The target is a CtsR family transcriptional regulator from Eubacteriales.

Target sequence: MRSSDIITAFIMEMLESEGGELELKRNELAQHFNVVPSQINYVISSRFTPEMGYLIESKRGGGGYIRIRRVSRTPAAGIMHIINNIGDSLNSFDSQALLKSMEDNGYITDKTRNLMLAAASDTAYSSIPPSLRDKLRASVVKNMLLSLVVK

Starting nanobody, numbered sequentially along its chain: QVQLQESGGGLVQAGGSLRLSCAASGSTSSIKAMGWYRQAPGKEREFVAGIFTDGRTNYADSVKGRFTISRDNAKNTVYLQMNSLKPEDTAVYYCAVSRLSNLVRGGPREGFWDYWGQGTQVTVSS

This is the structural model for those sequences.
């Protein structure tokens, strides 16, 4: 799993548990993930944008801090959260459960869910060695969901 | 690198008390939080108590009023005083530490913790 995805998922989980506002010390977070502080800044600037419903305040120099506040829950923010938690592998059963949950929560219609299920099915991957299908399914599902966020 | 050594577990009758200890060694100057989790057979590991550098403590609802977490910063040791023990407290208890100083209102997620102990068994008989 890429460190950017792990860092993103952690921050989102902390934001949810803190009621939508979080202050993190850049150096502590970098030590926690064993990365350089500039990687933390990269993740924040690329994954927690105003379009995704976040307000960021950061102070450079010294120890540095990053304050993140969720200013609204948008469909885009919810979809990005789901994308970032898929990881590098997704089996057929988990993809069906995920897309059903997205339909039940109003992120996608049943028509869209059915199209995505067809594209993520083992039938669609019948010419792909079984050992590679879960990795491909994760990539395909993430990209389909990313297209709903459109940037 | 931080090493954690738990002690104080054992067998106790319901209504009794135990005191767990967890001593941290190694690169301890970066430790900002210490806490306890437990895992009963067939169940997921759950947060029990945490103590942070600002002195704030958090407890799971199931243990509030019965368990007390405390810390000796000079010894890098965290304690869990467990009173009024019940059979449902039977579990392996794990010590954990974190290098993050940010505060959380509920029990921190497991990804918050950098290092984990081996666990110590607590068994409460009726």

All structures and outcomes here are computed predictions, and none has been confirmed by experiment.

The first design makes the substitution G111D in the nanobody's CDR3, where Gly111 forms a backbone hydrogen bond to the target's His32. Predicted binding is about the same, and the starting sequence remains the running best. Asp111 keeps that bond and adds a contact with the target's Phe10, so a small side chain appears to fit here without adding much.

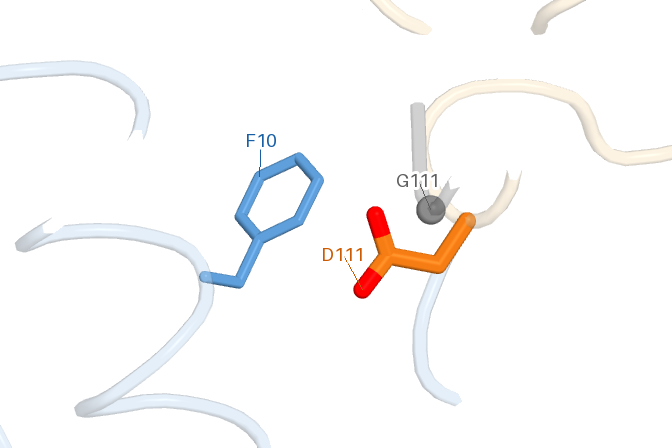
G111D beside the target's Phe10, with the old side chain in gray, the new one in orange and target residues in blue. Here and below, any dashes link polar atoms that lie close in one sampled model; only those that persist from model to model count as bonds in the text.

S101V replaces a CDR3 serine that hydrogen-bonds to the target's Glu28 through both backbone and side chain. The substitution is expected to hurt, and the nanobody can no longer be placed on the target with confidence. Valine has no hydroxyl to offer the carboxylate, which probably explains the loss.

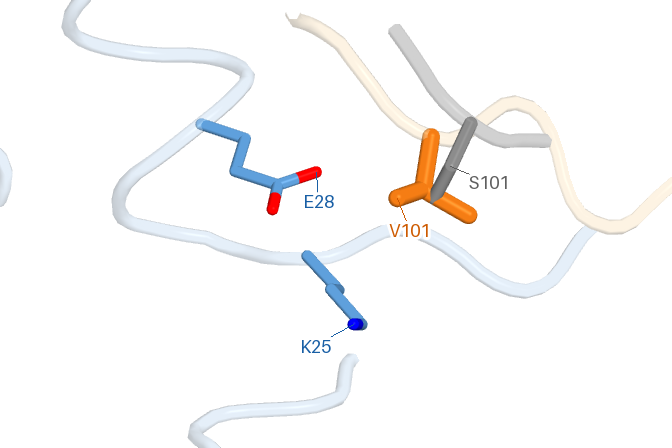
S101V with the target's Lys25 and Glu28.

Next, L100D changes the CDR3 leucine that nestles among the target's Phe10, Glu28, Leu29 and His32. This design is a poorer predicted binder, with no reliable placement. Aspartate likely suits the spot badly, since it brings a charge into a partly hydrophobic patch and sets it near another acid, Glu28.

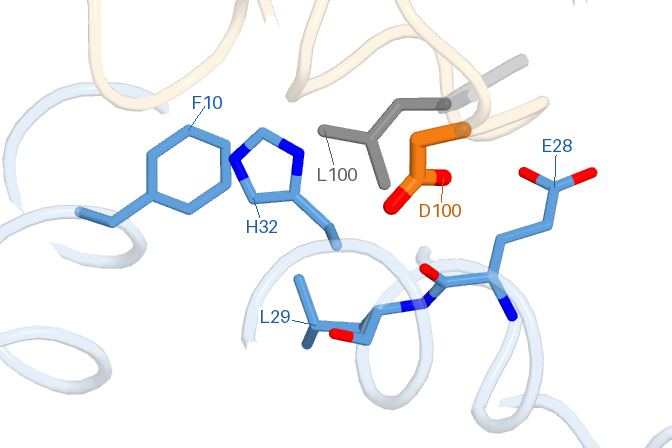
L100D laid onto the earlier design's pose, with the target's Phe10, Glu28, Leu29 and His32.

G111Y and D114L come together, altering two CDR3 residues that hydrogen-bond to the target's His32, Gly111 doing so through its backbone. The pair is expected to hurt, and the modelled complex becomes uncertain. Tyrosine may be too bulky, or leucine may be unable to replace the aspartate's polar contact, but their effects cannot be separated.

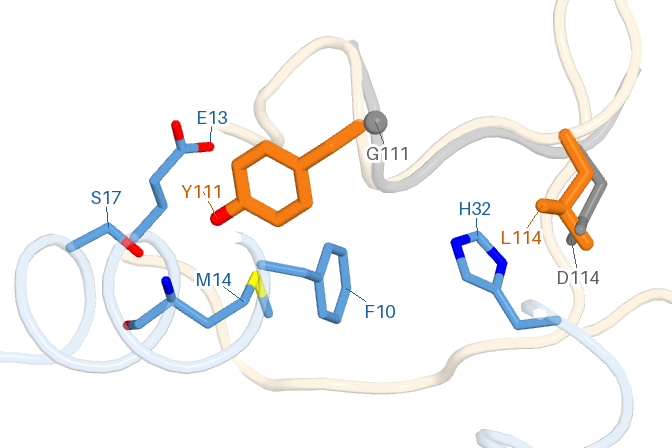
G111Y and D114L laid onto the earlier design's pose, with the target's Phe10, Glu13, Met14, Ser17 and His32.

Val104 of CDR3 rests against the target's Glu18, and V104Q makes it longer and polar. Predicted binding hardly moves, so the substitution is not kept. Gln104 touches the target's Met14 as well as Glu18, which suggests a tolerant position where extra reach earns little.

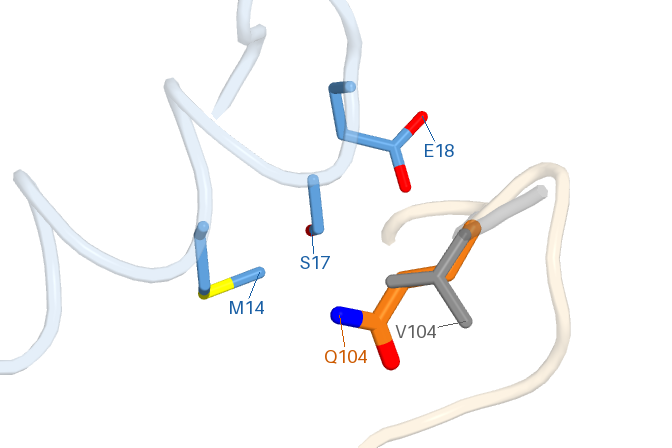
V104Q with the target's Met14, Ser17 and Glu18.

Another design combines L100F, at the leucine lying against the target's Phe10, Glu28, Leu29 and His32, with N102S, at a CDR3 asparagine touching the target's Leu24. The result is a poorer predicted binder whose position on the target is unclear. The aromatic ring may crowd a space that fits leucine, while serine may fall short of Leu24. Either could be responsible.

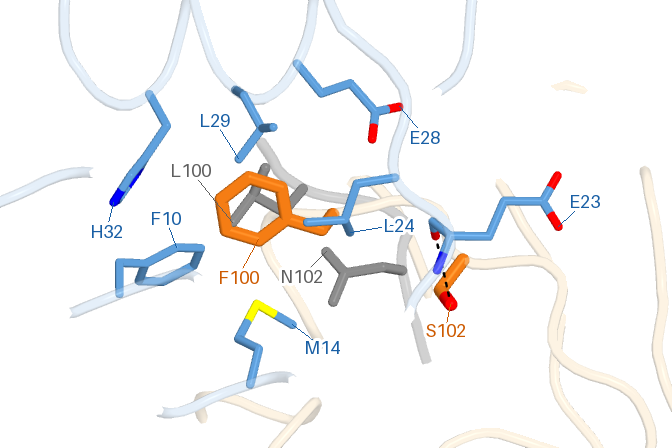
L100F and N102S with the target's Phe10, Met14, Glu23, Leu24, Glu28, Leu29 and His32.

S101G and N102M replace the serine bonded to the target's Glu28 and the asparagine beside the target's Leu24. Together they are expected to hurt, and no dependable binding arrangement emerges. Glycine, like valine earlier, lacks the serine's hydroxyl, though methionine may share the blame.

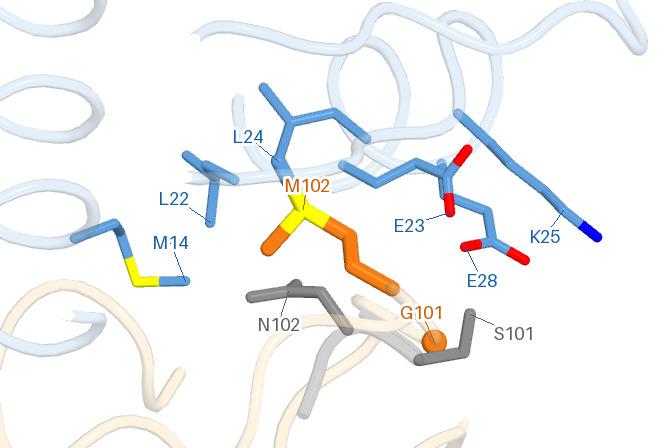
S101G and N102M with the target's Met14, Leu22, Glu23, Leu24, Lys25 and Glu28.

L103G is paired with G111D, changing a CDR3 leucine that only grazes the target's Glu18 and the glycine whose backbone bonds to the target's His32. This design is a better predicted binder and becomes the running best, carrying both substitutions forward. Gly103 lightly brushes the target's Met14, Glu18 and Leu22, while Asp111 again meets Phe10 and keeps the His32 bond. The nanobody's Asn102 gains a hydrogen bond to the backbone of the target's Glu23. Because G111D alone made no clear difference, the gain probably comes from L103G or from the combination, with glycine perhaps letting the loop settle closer to the target's strand.

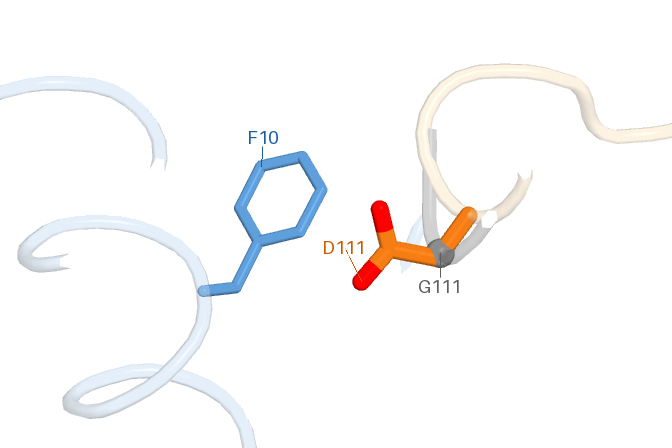
G111D with the target's Phe10.

In the running best, the nanobody's Val104 lies against the target's Met14, and V104P turns it into proline. Predicted binding is essentially unchanged, and valine stays. Pro104 contacts both Met14 and Glu18 of the target, so the loop in this arrangement seems to accommodate the rigid ring.

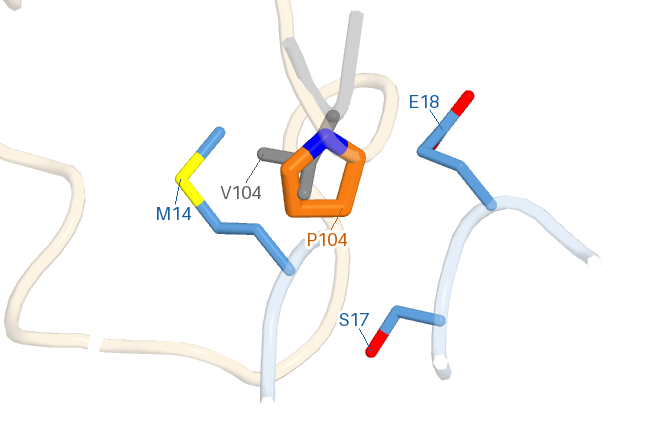
V104P with the target's Met14, Ser17 and Glu18.

R109H and D114P change a CDR3 arginine that leans on the target's Glu13 and forms a salt bridge with it, and the aspartate that hydrogen-bonds to the target's His32. The design is a far poorer predicted binder, and its placement is unreliable. Histidine is shorter than arginine and mostly uncharged, and proline constrains the backbone while removing the carboxylate. Either polar link may be the one that matters, or both.

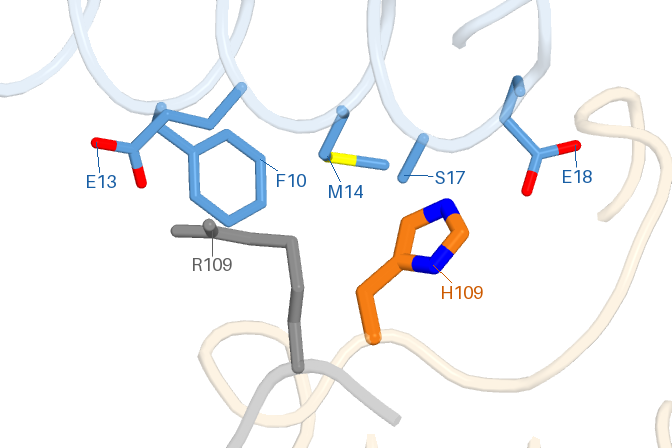
R109H laid onto the earlier design's pose, with the target's Phe10, Glu13, Met14, Ser17 and Glu18.

Arg99 of CDR3 lies along the target's Gln31 and hydrogen-bonds to its backbone. The conservative substitution R99K is expected to hurt badly, leaving no trustworthy model of the complex. Since lysine keeps the positive charge, the position probably depends on arginine's reach and its flat, hydrogen-bonding guanidinium group.

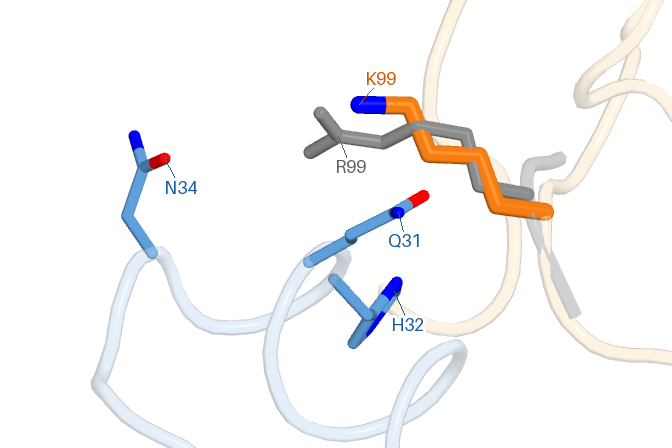
R99K with the target's Gln31, His32 and Asn34.

S101A and G103R alter the serine bonded to the target's Glu28 and the glycine that skims the target's Met14, Glu18 and Leu22. A much poorer predicted binder results, with no settled position on the target. Losing the hydroxyl at 101 again coincides with a decline, but a long arginine at 103 could also obstruct the loop's approach.

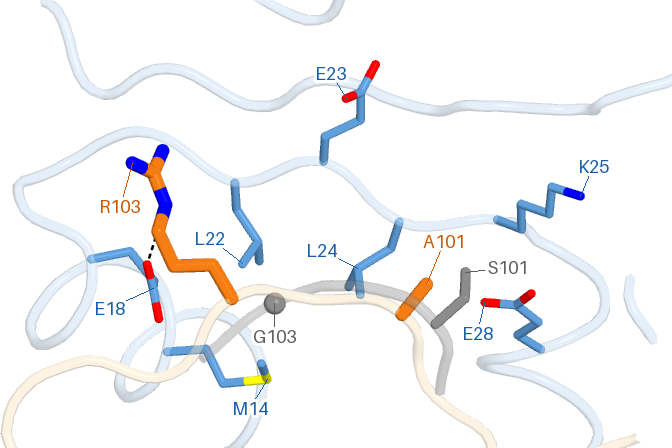
S101A and G103R with the target's Met14, Glu18, Leu22, Glu23, Leu24, Lys25 and Glu28.

P108R replaces a CDR3 proline that has no lasting contact with the target. It is expected to help greatly and is carried into the new running best. Arg108 makes no lasting contact either, but the nanobody's Arg105 now touches the target's Ser17, and the backbone of its Gly106 hydrogen-bonds to the target's Glu18. The effect is likely indirect: removing proline may free the loop to turn its backbone toward Glu18. Added positive charge may also suit this acidic surface.

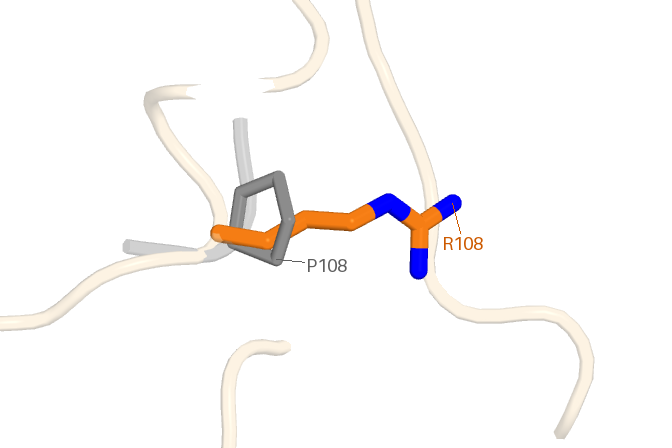
P108R, with no target residue close enough to be drawn.

V104P returns on this running best, where the nanobody's Val104 now makes a backbone hydrogen bond to the target's Glu18. This time the design is a far poorer predicted binder. Pro104 touches the target's Met14 and Glu18 but does not make that bond. The nanobody also loses the bond from Gly106 to Glu18 and the contact between Phe112 and Met14. Proline has no backbone NH to donate, which plausibly costs little in the earlier loop arrangement and a great deal once that group engages Glu18.

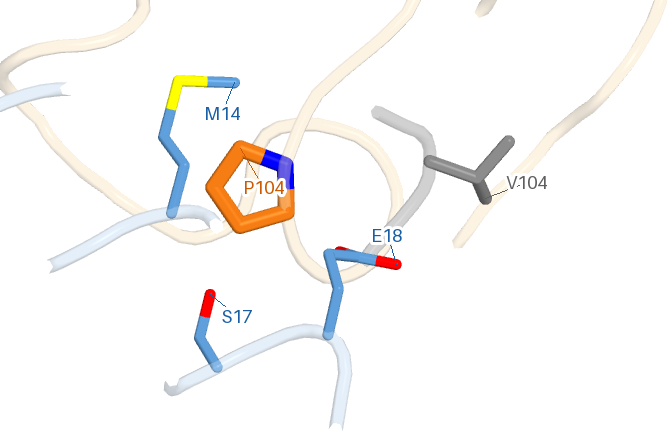
V104P with the target's Met14, Ser17 and Glu18, the old binder laid onto the new pose.

N102Q lengthens the nanobody's Asn102, which hydrogen-bonds to the backbone of the target's Glu23. The substitution is expected to hurt and is dropped. Gln102 still touches Glu23 but loses the bond, probably because the extra methylene carries the amide out of position.

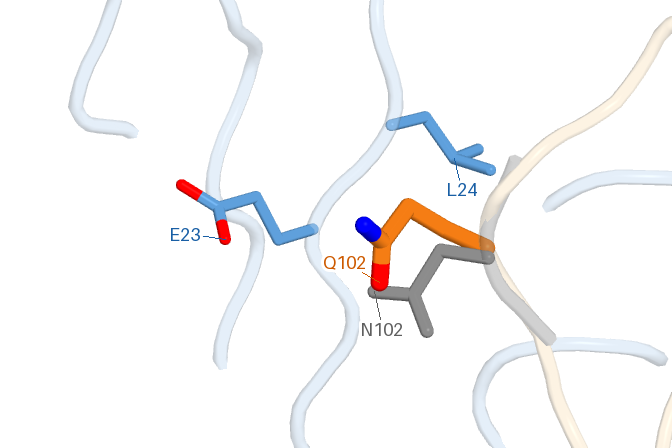
N102Q with the target's Glu23 and Leu24.

Gly107 in CDR3 has no persistent contact with the target, and G107L gives it a branched hydrophobic side chain. The substitution is expected to help, so this design takes over as the running best. Leu107 also stays clear of the target, and the contacts do not explain the gain. Reduced loop flexibility is one possibility.

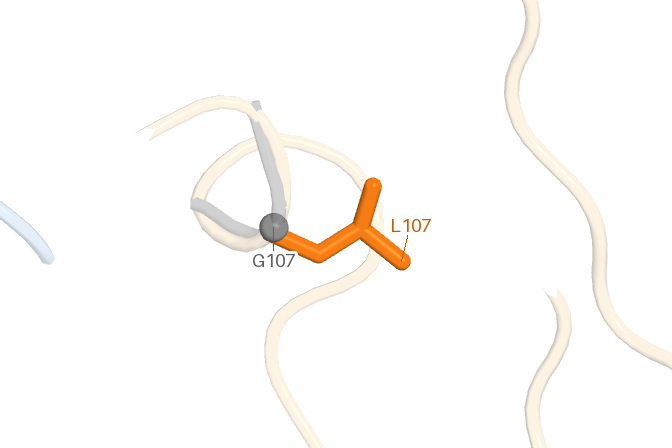
G107L, with no target residue close enough to be drawn.

T28I changes a CDR1 threonine that does not consistently touch the target. Predicted binding stays level, and the substitution is not kept. Ile28 likewise makes no regular contact. Elsewhere the nanobody's Asp111 comes close to the like-charged Glu13 of the target, with no evident net cost.

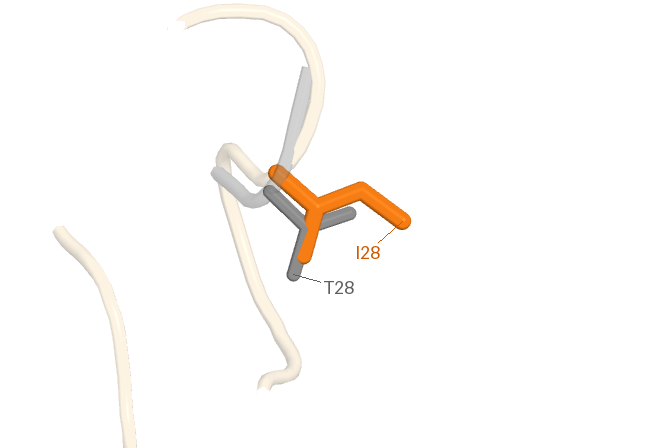
T28I, with no target residue close enough to be drawn.

The best design overall carries L103G, G107L, P108R and G111D. It is a far better predicted binder than the start, and its interface is modelled with confidence.

Final sequence: QVQLQESGGGLVQAGGSLRLSCAASGSTSSIKAMGWYRQAPGKEREFVAGIFTDGRTNYADSVKGRFTISRDNAKNTVYLQMNSLKPEDTAVYYCAVSRLSNGVRGLRREDFWDYWGQGTQVTVSS

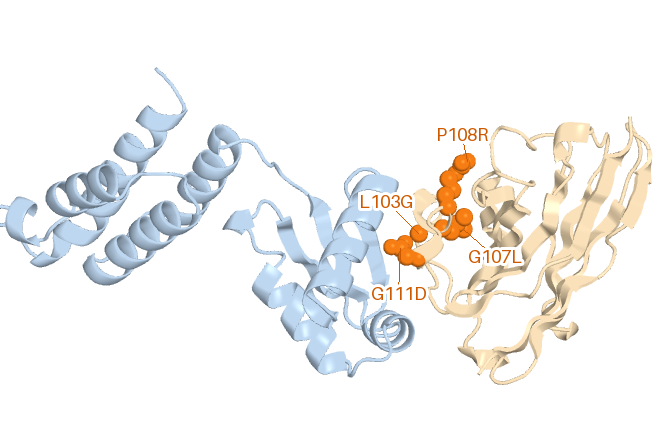
The whole final complex, with the target in pale blue, the nanobody in pale orange and the side chains that differ from the start as orange spheres.

For this target, the predictions favor a CDR3 that combines precise polar contacts with a snug hydrophobic one. On the nanobody, they favor arginine at 99 for the target's Gln31 backbone, leucine at 100 for the patch around Phe10 and Leu29, serine at 101 for Glu28, and asparagine at 102 for the Glu23 backbone. The backbone of nanobody residues 104 to 106 should stay free to bond with the target's Glu18.

The best model also pairs the nanobody's Arg109 with Glu13, Asp111 and Asp114 with His32, Phe112 with Met14, and CDR1's Lys32 with Glu28. Of these, Arg109 and Asp114 are changed only alongside other residues, and Phe112 and Lys32 are untested.

The predicted gains come with substitutions that touch the target little or not at all: glycine at 103 (alongside Asp111), leucine at 107 and arginine at 108, all of which may act through loop shape. The predictions argue against an acid at 100, losing the hydroxyl at 101, even the close replacements R99K and N102Q, and proline at 104 once that backbone engages Glu18.